Researcher: The surface this nanobody covers on bacterial glycine cleavage system H protein is a patch of strands and loops, where acidic side chains lie among valines and phenylalanines.

The target sequence is MNIPADLRYTKDHEWVRLENGVATIGITDYAQGELGDIVFVEMDVAEGDEVEAEAAFGTVEAVKTVSELFAPLAGTVESINEDLEDAPETVNSAPYGDGWMIRITTDDDGSGLMSAEEYAHMIGADS

The starting nanobody is QVQLVESGGGVVQPGRSLRLSCAASGFTLDIIISGWYRQAPGKQRELVASINIKTGYTNYADSVKGRFTISRDNSKNTMYLQMNSLKPEDTAVYYCAKWVKIARGETEGYWGQGTQVTVSS

Predicted complex (target, then binder):
């Protein structure tokens, strides 16, 4: 199970990569494993929309369940990964890479989010 | 009391159409996704079509794109699946399902009893 040390995490199993005021957001390797094969990813936001922290921004439909996606930070949607419309399984195969979901511009530095160590402890991976 | 009741299944020849209905009652909570699933003999259940209740956005499995249409009539609490150009491969039990938000980050699926669709010459 992969939990990159340079990312921030939420209790809802989202990850955040912050670079130069832009947050790239997706779901963790743990989360994609728990959901199973992902069939549809739907973003409920568009470029230019404002999102609040902890607000739902989309939905993942897997074979065995449906889950909402929550914004880890407040900000303005910069871009959406449109490739997931045709290739939702990318979330399973590369959750931290090509499986990213949205990017937002934000003034938040992510200090209120979990570290990799805290997230690993929460899910029982203790690494 | 939550209920989902499917109807509209039957036996039809290839190339013909059917319309499935899913009447819902007893839902007072936050439905986020409604969908149609199917399970053919000896196969795993698969998602056929879904609709996001908030956005109205629809999704379809590749095998049914361009032939099936999911829709809803909110005044009747009824969801439909229009199935055109039916093929023998569409033979399955069709289930409607609704995914309900029971708490932040928690969803629960509710299922109908299923309706048989058989496409044979």

Modeller: Numbering runs sequentially along each chain, without an antibody scheme. All structures and binding outcomes here are computed, and none rests on experiment. Each step is compared with the parent, the best design up to that point.

Researcher: Is W99→Y, in the binder's CDR3, likely to strengthen binding?

Modeller: No, it is predicted to weaken it greatly. W99 lies against target K64, T65 and V66, where a loop meets a strand. With tyrosine, no reliable bound arrangement emerges, perhaps because the smaller ring covers that stretch less well.

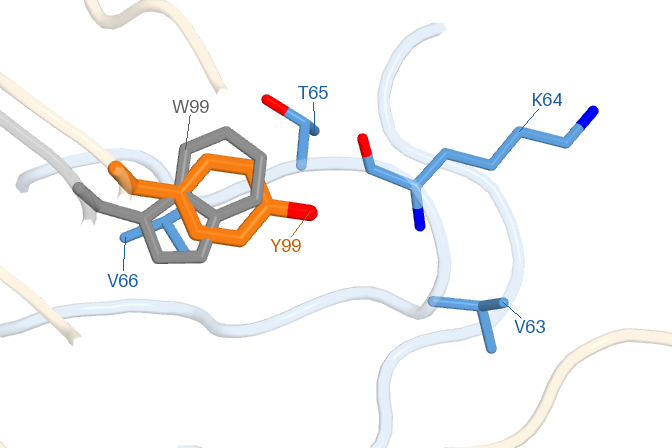
W99→Y is shown with the old side chain in gray, the new one in orange, and target V63, K64, T65 and V66 in blue. These views use one predicted model apiece and draw its polar contacts as dashes; the text counts only contacts that most of the models share.

Researcher: Does I33→Y, in CDR1, gain or lose affinity relative to the parent?

Modeller: It loses a great deal of predicted affinity. I33 nestles against target T59, E61 and V66, whereas the variant cannot be placed with confidence. A long, rigid ring may not fit the space isoleucine occupies.

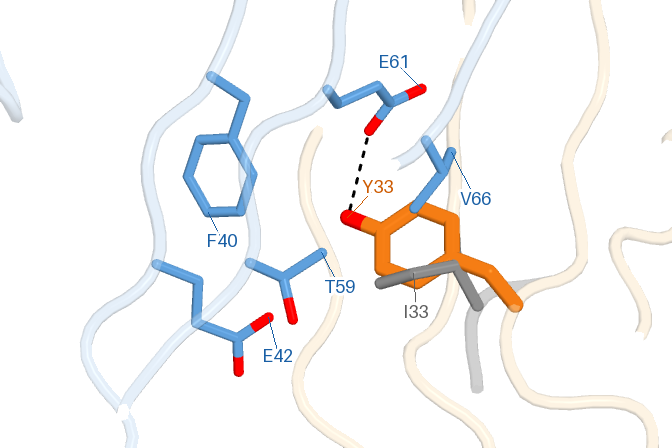
I33→Y is shown with target F40, E42, T59, E61 and V66.

Researcher: True or false: I32→F + Y57→R + W99→Y + K101→R, spanning all three CDRs, binds about as well as the parent.

Modeller: False; it is predicted to bind worse. Binder F32 keeps isoleucine's contacts with target V66 and E68 and adds T59. R57 adds a salt bridge to target E42, and R101 preserves the one to E68. Y99 still meets target T65 and V66 but loses K64. That makes it a plausible culprit, although the combination suffers less than W99→Y alone.

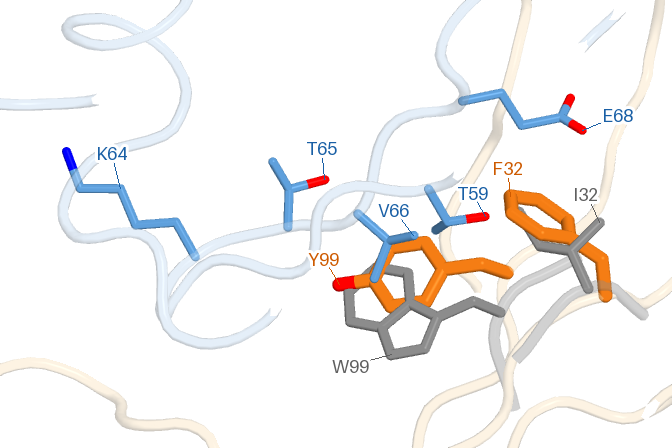
W99→Y and I32→F are shown with target T59, K64, T65, V66 and E68.

Researcher: Does W99→Q leave binding intact?

Modeller: No, it severely impairs modelled binding. Tryptophan's packing along target K64 to V66 gives way to an uncertain complex. Glutamine is flexible and polar, and presumably cannot stand in for a broad aromatic face.

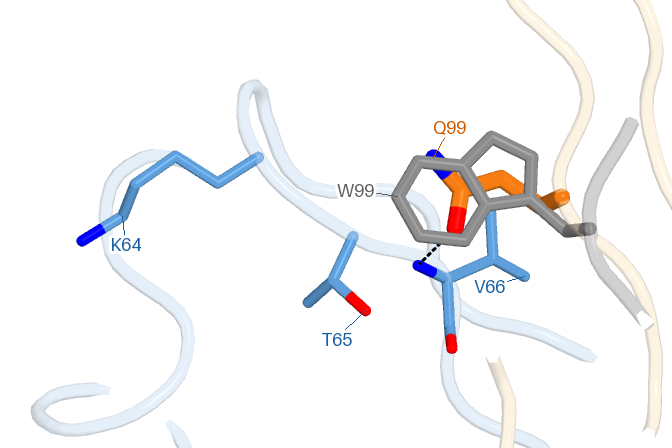
W99→Q is shown with target K64, T65 and V66.

Researcher: Tell me plainly whether I33→Y + N52→R + W99→R + T107→G helps or harms.

Modeller: It harms predicted binding badly, leaving no dependable placement. In the parent, N52 in CDR2 rests on target E42, and T107 in CDR3 hydrogen-bonds to the backbone of target V66. Both change along with the binder's packing residues I33 and W99. I33→Y is very damaging alone, but the individual shares cannot be separated.

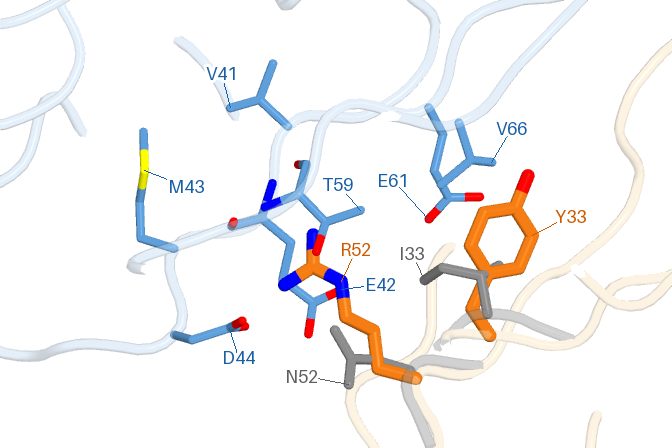
N52→R and I33→Y are overlaid on the parent's pose, with target residues including E42, D44, E61 and V66.

Researcher: Is N59→I, in CDR2, likely to strengthen binding?

Modeller: No, much weaker binding is expected. N59 sits against target F40, and the variant has no convincing docked position. Isoleucine might seem a natural partner for phenylalanine, so that contact does not explain the loss. Its branched shape or lack of a polar amide may matter.

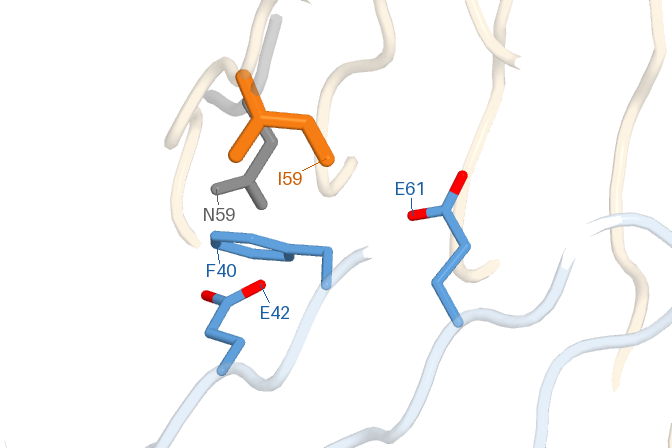
N59→I is shown with target F40, E42 and E61.

Researcher: Does K101→H, in CDR3, gain or lose affinity?

Modeller: It loses predicted affinity. K101 packs against target E68 and forms a salt bridge with it, while histidine offers only a hydrogen bond. A shorter, mostly neutral side chain is probably a poorer partner for this carboxylate.

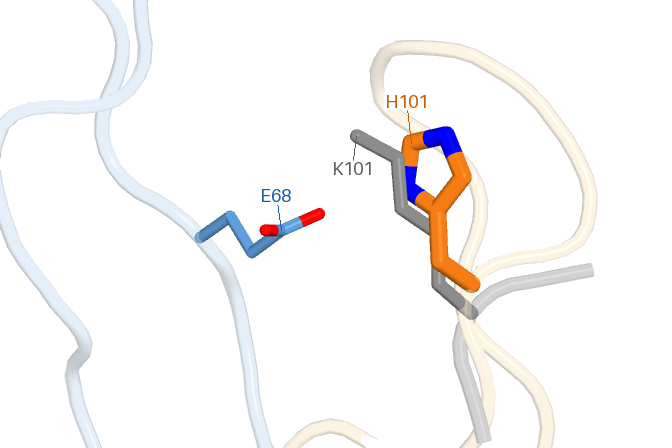
K101→H is shown with target E68.

Researcher: True or false: W99→Y + K101→H + G105→L + T107→F, all in CDR3, binds about as well as the parent.

Modeller: False; it is predicted to bind far worse, with no trustworthy arrangement on the target. The first two substitutions are each harmful alone. The others add bulk where G105 only grazes target F70, and remove the T107 hydroxyl beside the backbone of target V66. Whether they deepen the loss is unclear.

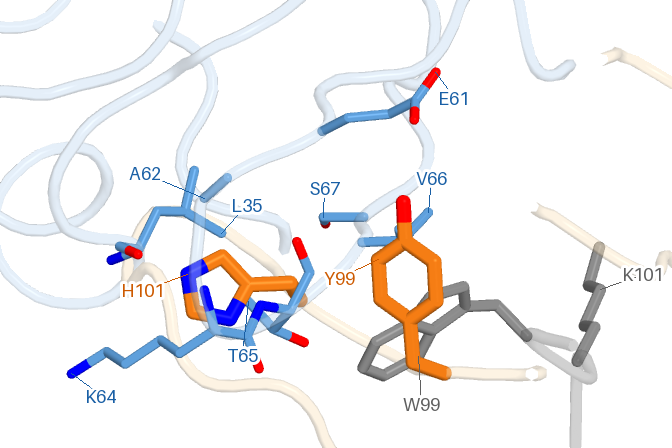
W99→Y and K101→H are overlaid on the parent's pose, with target residues including K64, T65, V66 and S67.

Researcher: Does Y57→R alone, in CDR2, leave binding intact?

Modeller: Yes, and it improves predicted binding, so this variant becomes the parent. Tyrosine simply leans on target E42. Arginine keeps that contact, adds a salt bridge to it, and hydrogen-bonds to the backbone of target M43. Positive charge seems to suit this acidic spot, even though binder I33 loses touch with target T59. The same substitution appears in the losing third step, which shows how a combination can hide a useful change.

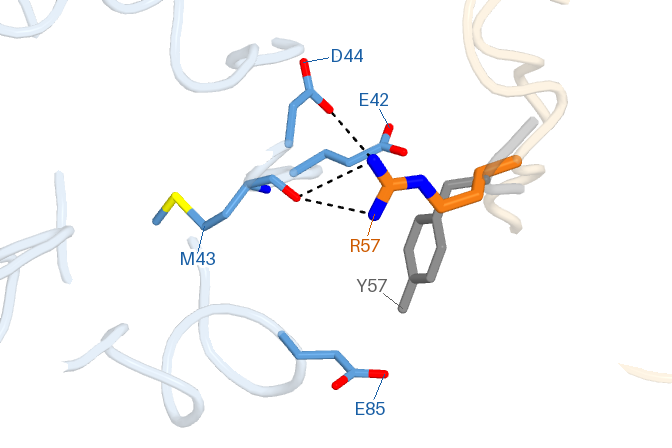
Y57→R is shown with target E42, M43, D44 and E85.

Researcher: Tell me plainly whether adding K101→R helps or harms.

Modeller: It helps modelled binding and is carried forward alongside R57. Arginine retains the salt bridge to target E68 but gives up lysine's packing against it. Its broad guanidinium group may meet the carboxylate more comfortably, though the contacts alone do not account for the gain.

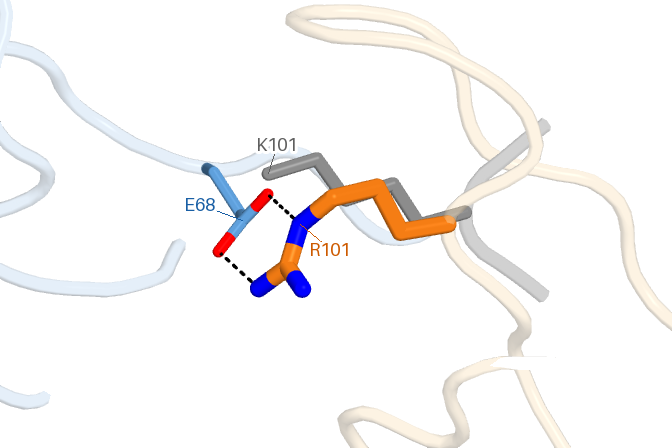
K101→R is shown with target E68.

Researcher: Is D30→P + T55→Y + R101→K + R104→H likely to strengthen binding?

Modeller: Yes, stronger binding is predicted, and all four pass into the new parent. In CDR2, T55 only brushes target E42 and D44, whereas tyrosine settles against D44. In CDR3, R104 makes salt bridges to target D12 and E54 and a hydrogen bond to the E54 backbone. Histidine trades these for a hydrogen bond to D12 while still resting on target E54 and F70.

Binder position 101 returns to lysine, with both packing and a salt bridge at target E68. Position 30 in CDR1 has no lasting contact before or after, and framework R45 now reaches target V63. This step alone cannot assign the credit to any one substitution.

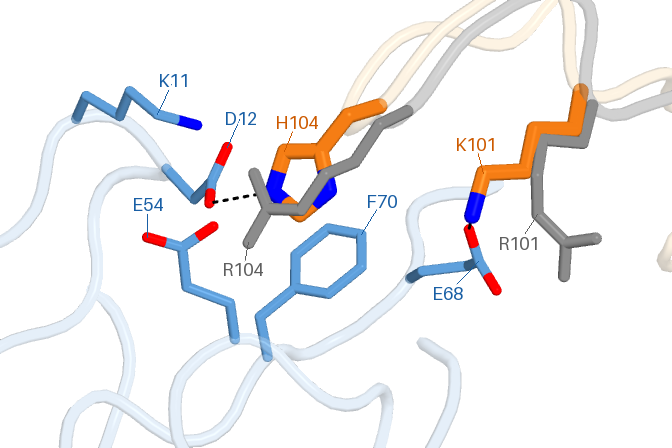
R104→H and R101→K are shown with target K11, D12, E54, E68 and F70.

Researcher: Does R57→K + W99→L + G105→Y + T107→H gain or lose affinity relative to that parent?

Modeller: It loses predicted affinity heavily, and its position on the target becomes uncertain. In the parent, R57 lies against target E42, G105 skims target D12 and F70, and T107 bonds to the backbone of target V66. Lysine preserves the charge at binder position 57, but leucine has much less surface than tryptophan to lay along target K64 to V66. That is a reasonable suspect, although the two new rings could also crowd the interface.

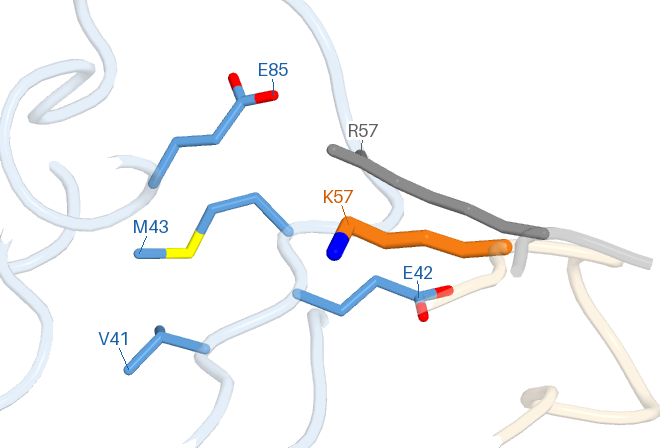
R57→K is overlaid on the parent's pose, with target V41, E42, M43 and E85.

Researcher: True or false: the variant with W99→R alone and the parent bind about equally.

Modeller: False; the variant is expected to bind far worse. With tryptophan gone from target K64, T65 and V66, no credible complex emerges. Arginine is large but lacks the fused rings, and it may also bring positive charge near target K64. An acidic target does not necessarily welcome arginine everywhere.

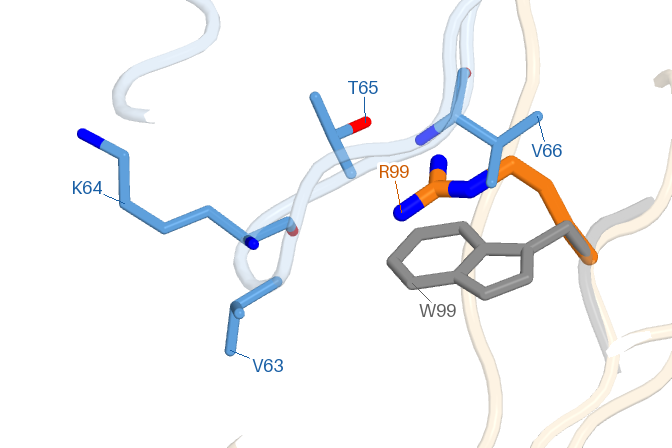
W99→R is overlaid on the parent's pose, with target V63, K64, T65 and V66.

Researcher: Does I33→F leave binding intact?

Modeller: No, it sharply impairs predicted binding. Phenylalanine touches target E61 and V66 just as isoleucine does, but contacts shift elsewhere. Binder S50 loses its hydrogen bond to target E61 and binder R45 leaves target V63, while binder N52 gains a hydrogen bond to target D44. Together with I33→Y, this suggests that an aromatic ring here is too bulky for its neighbours to seat properly.

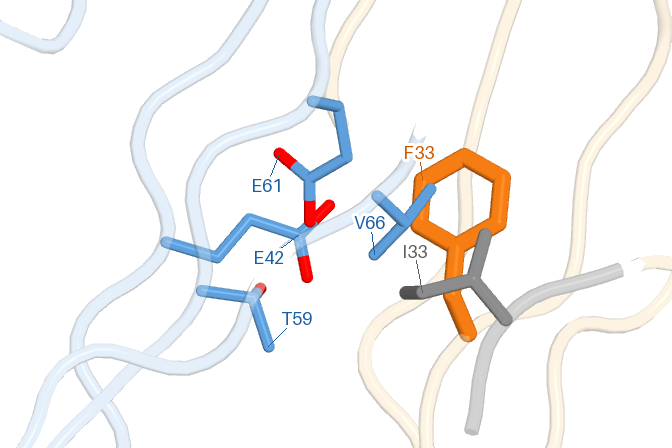
I33→F is shown with target E42, T59, E61 and V66.

Researcher: Tell me plainly whether H104→R helps or harms.

Modeller: It harms computed binding, so histidine stays. Arginine restores the salt bridges to target D12 and E54 and the bond to the E54 backbone, and it still touches target F70. However, it brings its positive charge close to target K11 and no longer packs against E54, while binder I32 slips off target E68. Repulsion and poorer packing may outweigh the salt bridges. This isolated reversal suggests that R104→H contributes to the earlier combined gain.

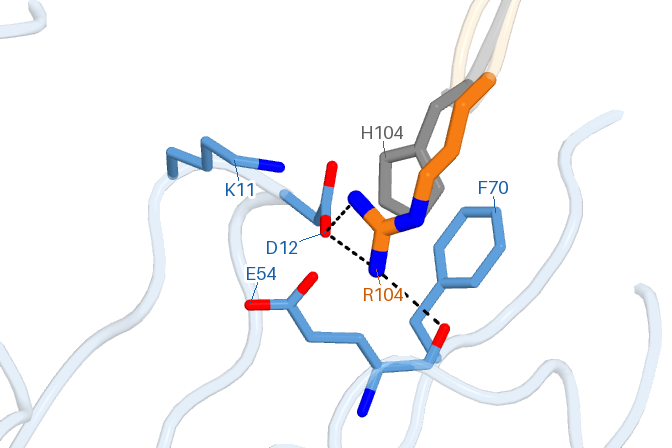
H104→R is shown with target K11, D12, E54 and F70.

Researcher: Is S50→T + Y55→V + W99→R + G105→T likely to strengthen binding?

Modeller: No, it is predicted to weaken it drastically, and the binder finds no reliable seat. The substitutions alter S50, which hydrogen-bonds to target E61, remove the ring lying on target D44, and enlarge the glycine near target D12 and F70. W99→R is severely damaging by itself, so this step says little about the other three.

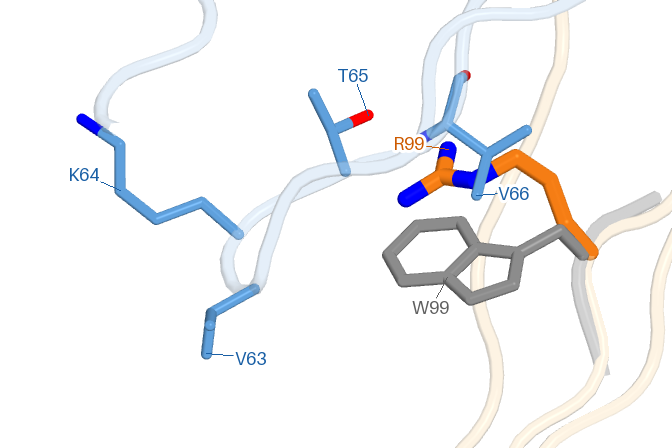
W99→R is overlaid on the parent's pose, beside target V63, K64, T65 and V66.

Researcher: Which design is the best overall?

Modeller: It is the starting nanobody with D30→P + T55→Y + Y57→R + R104→H. It is predicted to bind far better than the start, and its interface is modelled with confidence.

Its sequence is QVQLVESGGGVVQPGRSLRLSCAASGFTLPIIISGWYRQAPGKQRELVASINIKYGRTNYADSVKGRFTISRDNSKNTMYLQMNSLKPEDTAVYYCAKWVKIAHGETEGYWGQGTQVTVSS

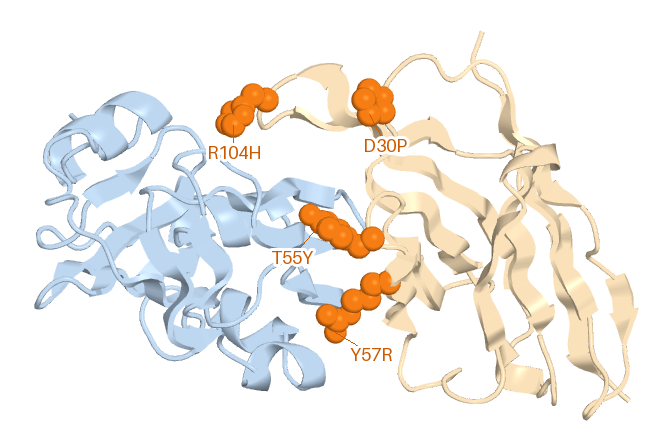
The whole final complex is shown with the target in pale blue, the binder in pale orange, and the side chains that differ from the start as orange spheres.

Researcher: What does this target want from a binder?

Modeller: The predictions favor a closely fitted centre, with tryptophan at binder position 99 along target K64 to V66 and isoleucine at 33 against target E61 and V66. Around it, binder S50 hydrogen-bonds to target E61, T107 bonds to the backbone of target V66, and N59 rests on target F40 and joins binder N52 in bonding to target E42. The framework takes part too, with L47 on target V39 and F40 and R45 on target V63.

They favor positive charge in particular places: arginine at binder position 57 beside target E42, although its salt bridge does not persist in the final design, and lysine or arginine at 101 facing target E68, with arginine ahead in the one isolated comparison. At binder position 104, where target K11 adjoins the acidic residues, histidine is preferred to arginine. Y55 and P30 belong to the best binder, but their separate value is unknown.

The changes they argue against are replacing the binder's W99, putting an aromatic ring at 33, and using isoleucine at 59 or histidine at 101.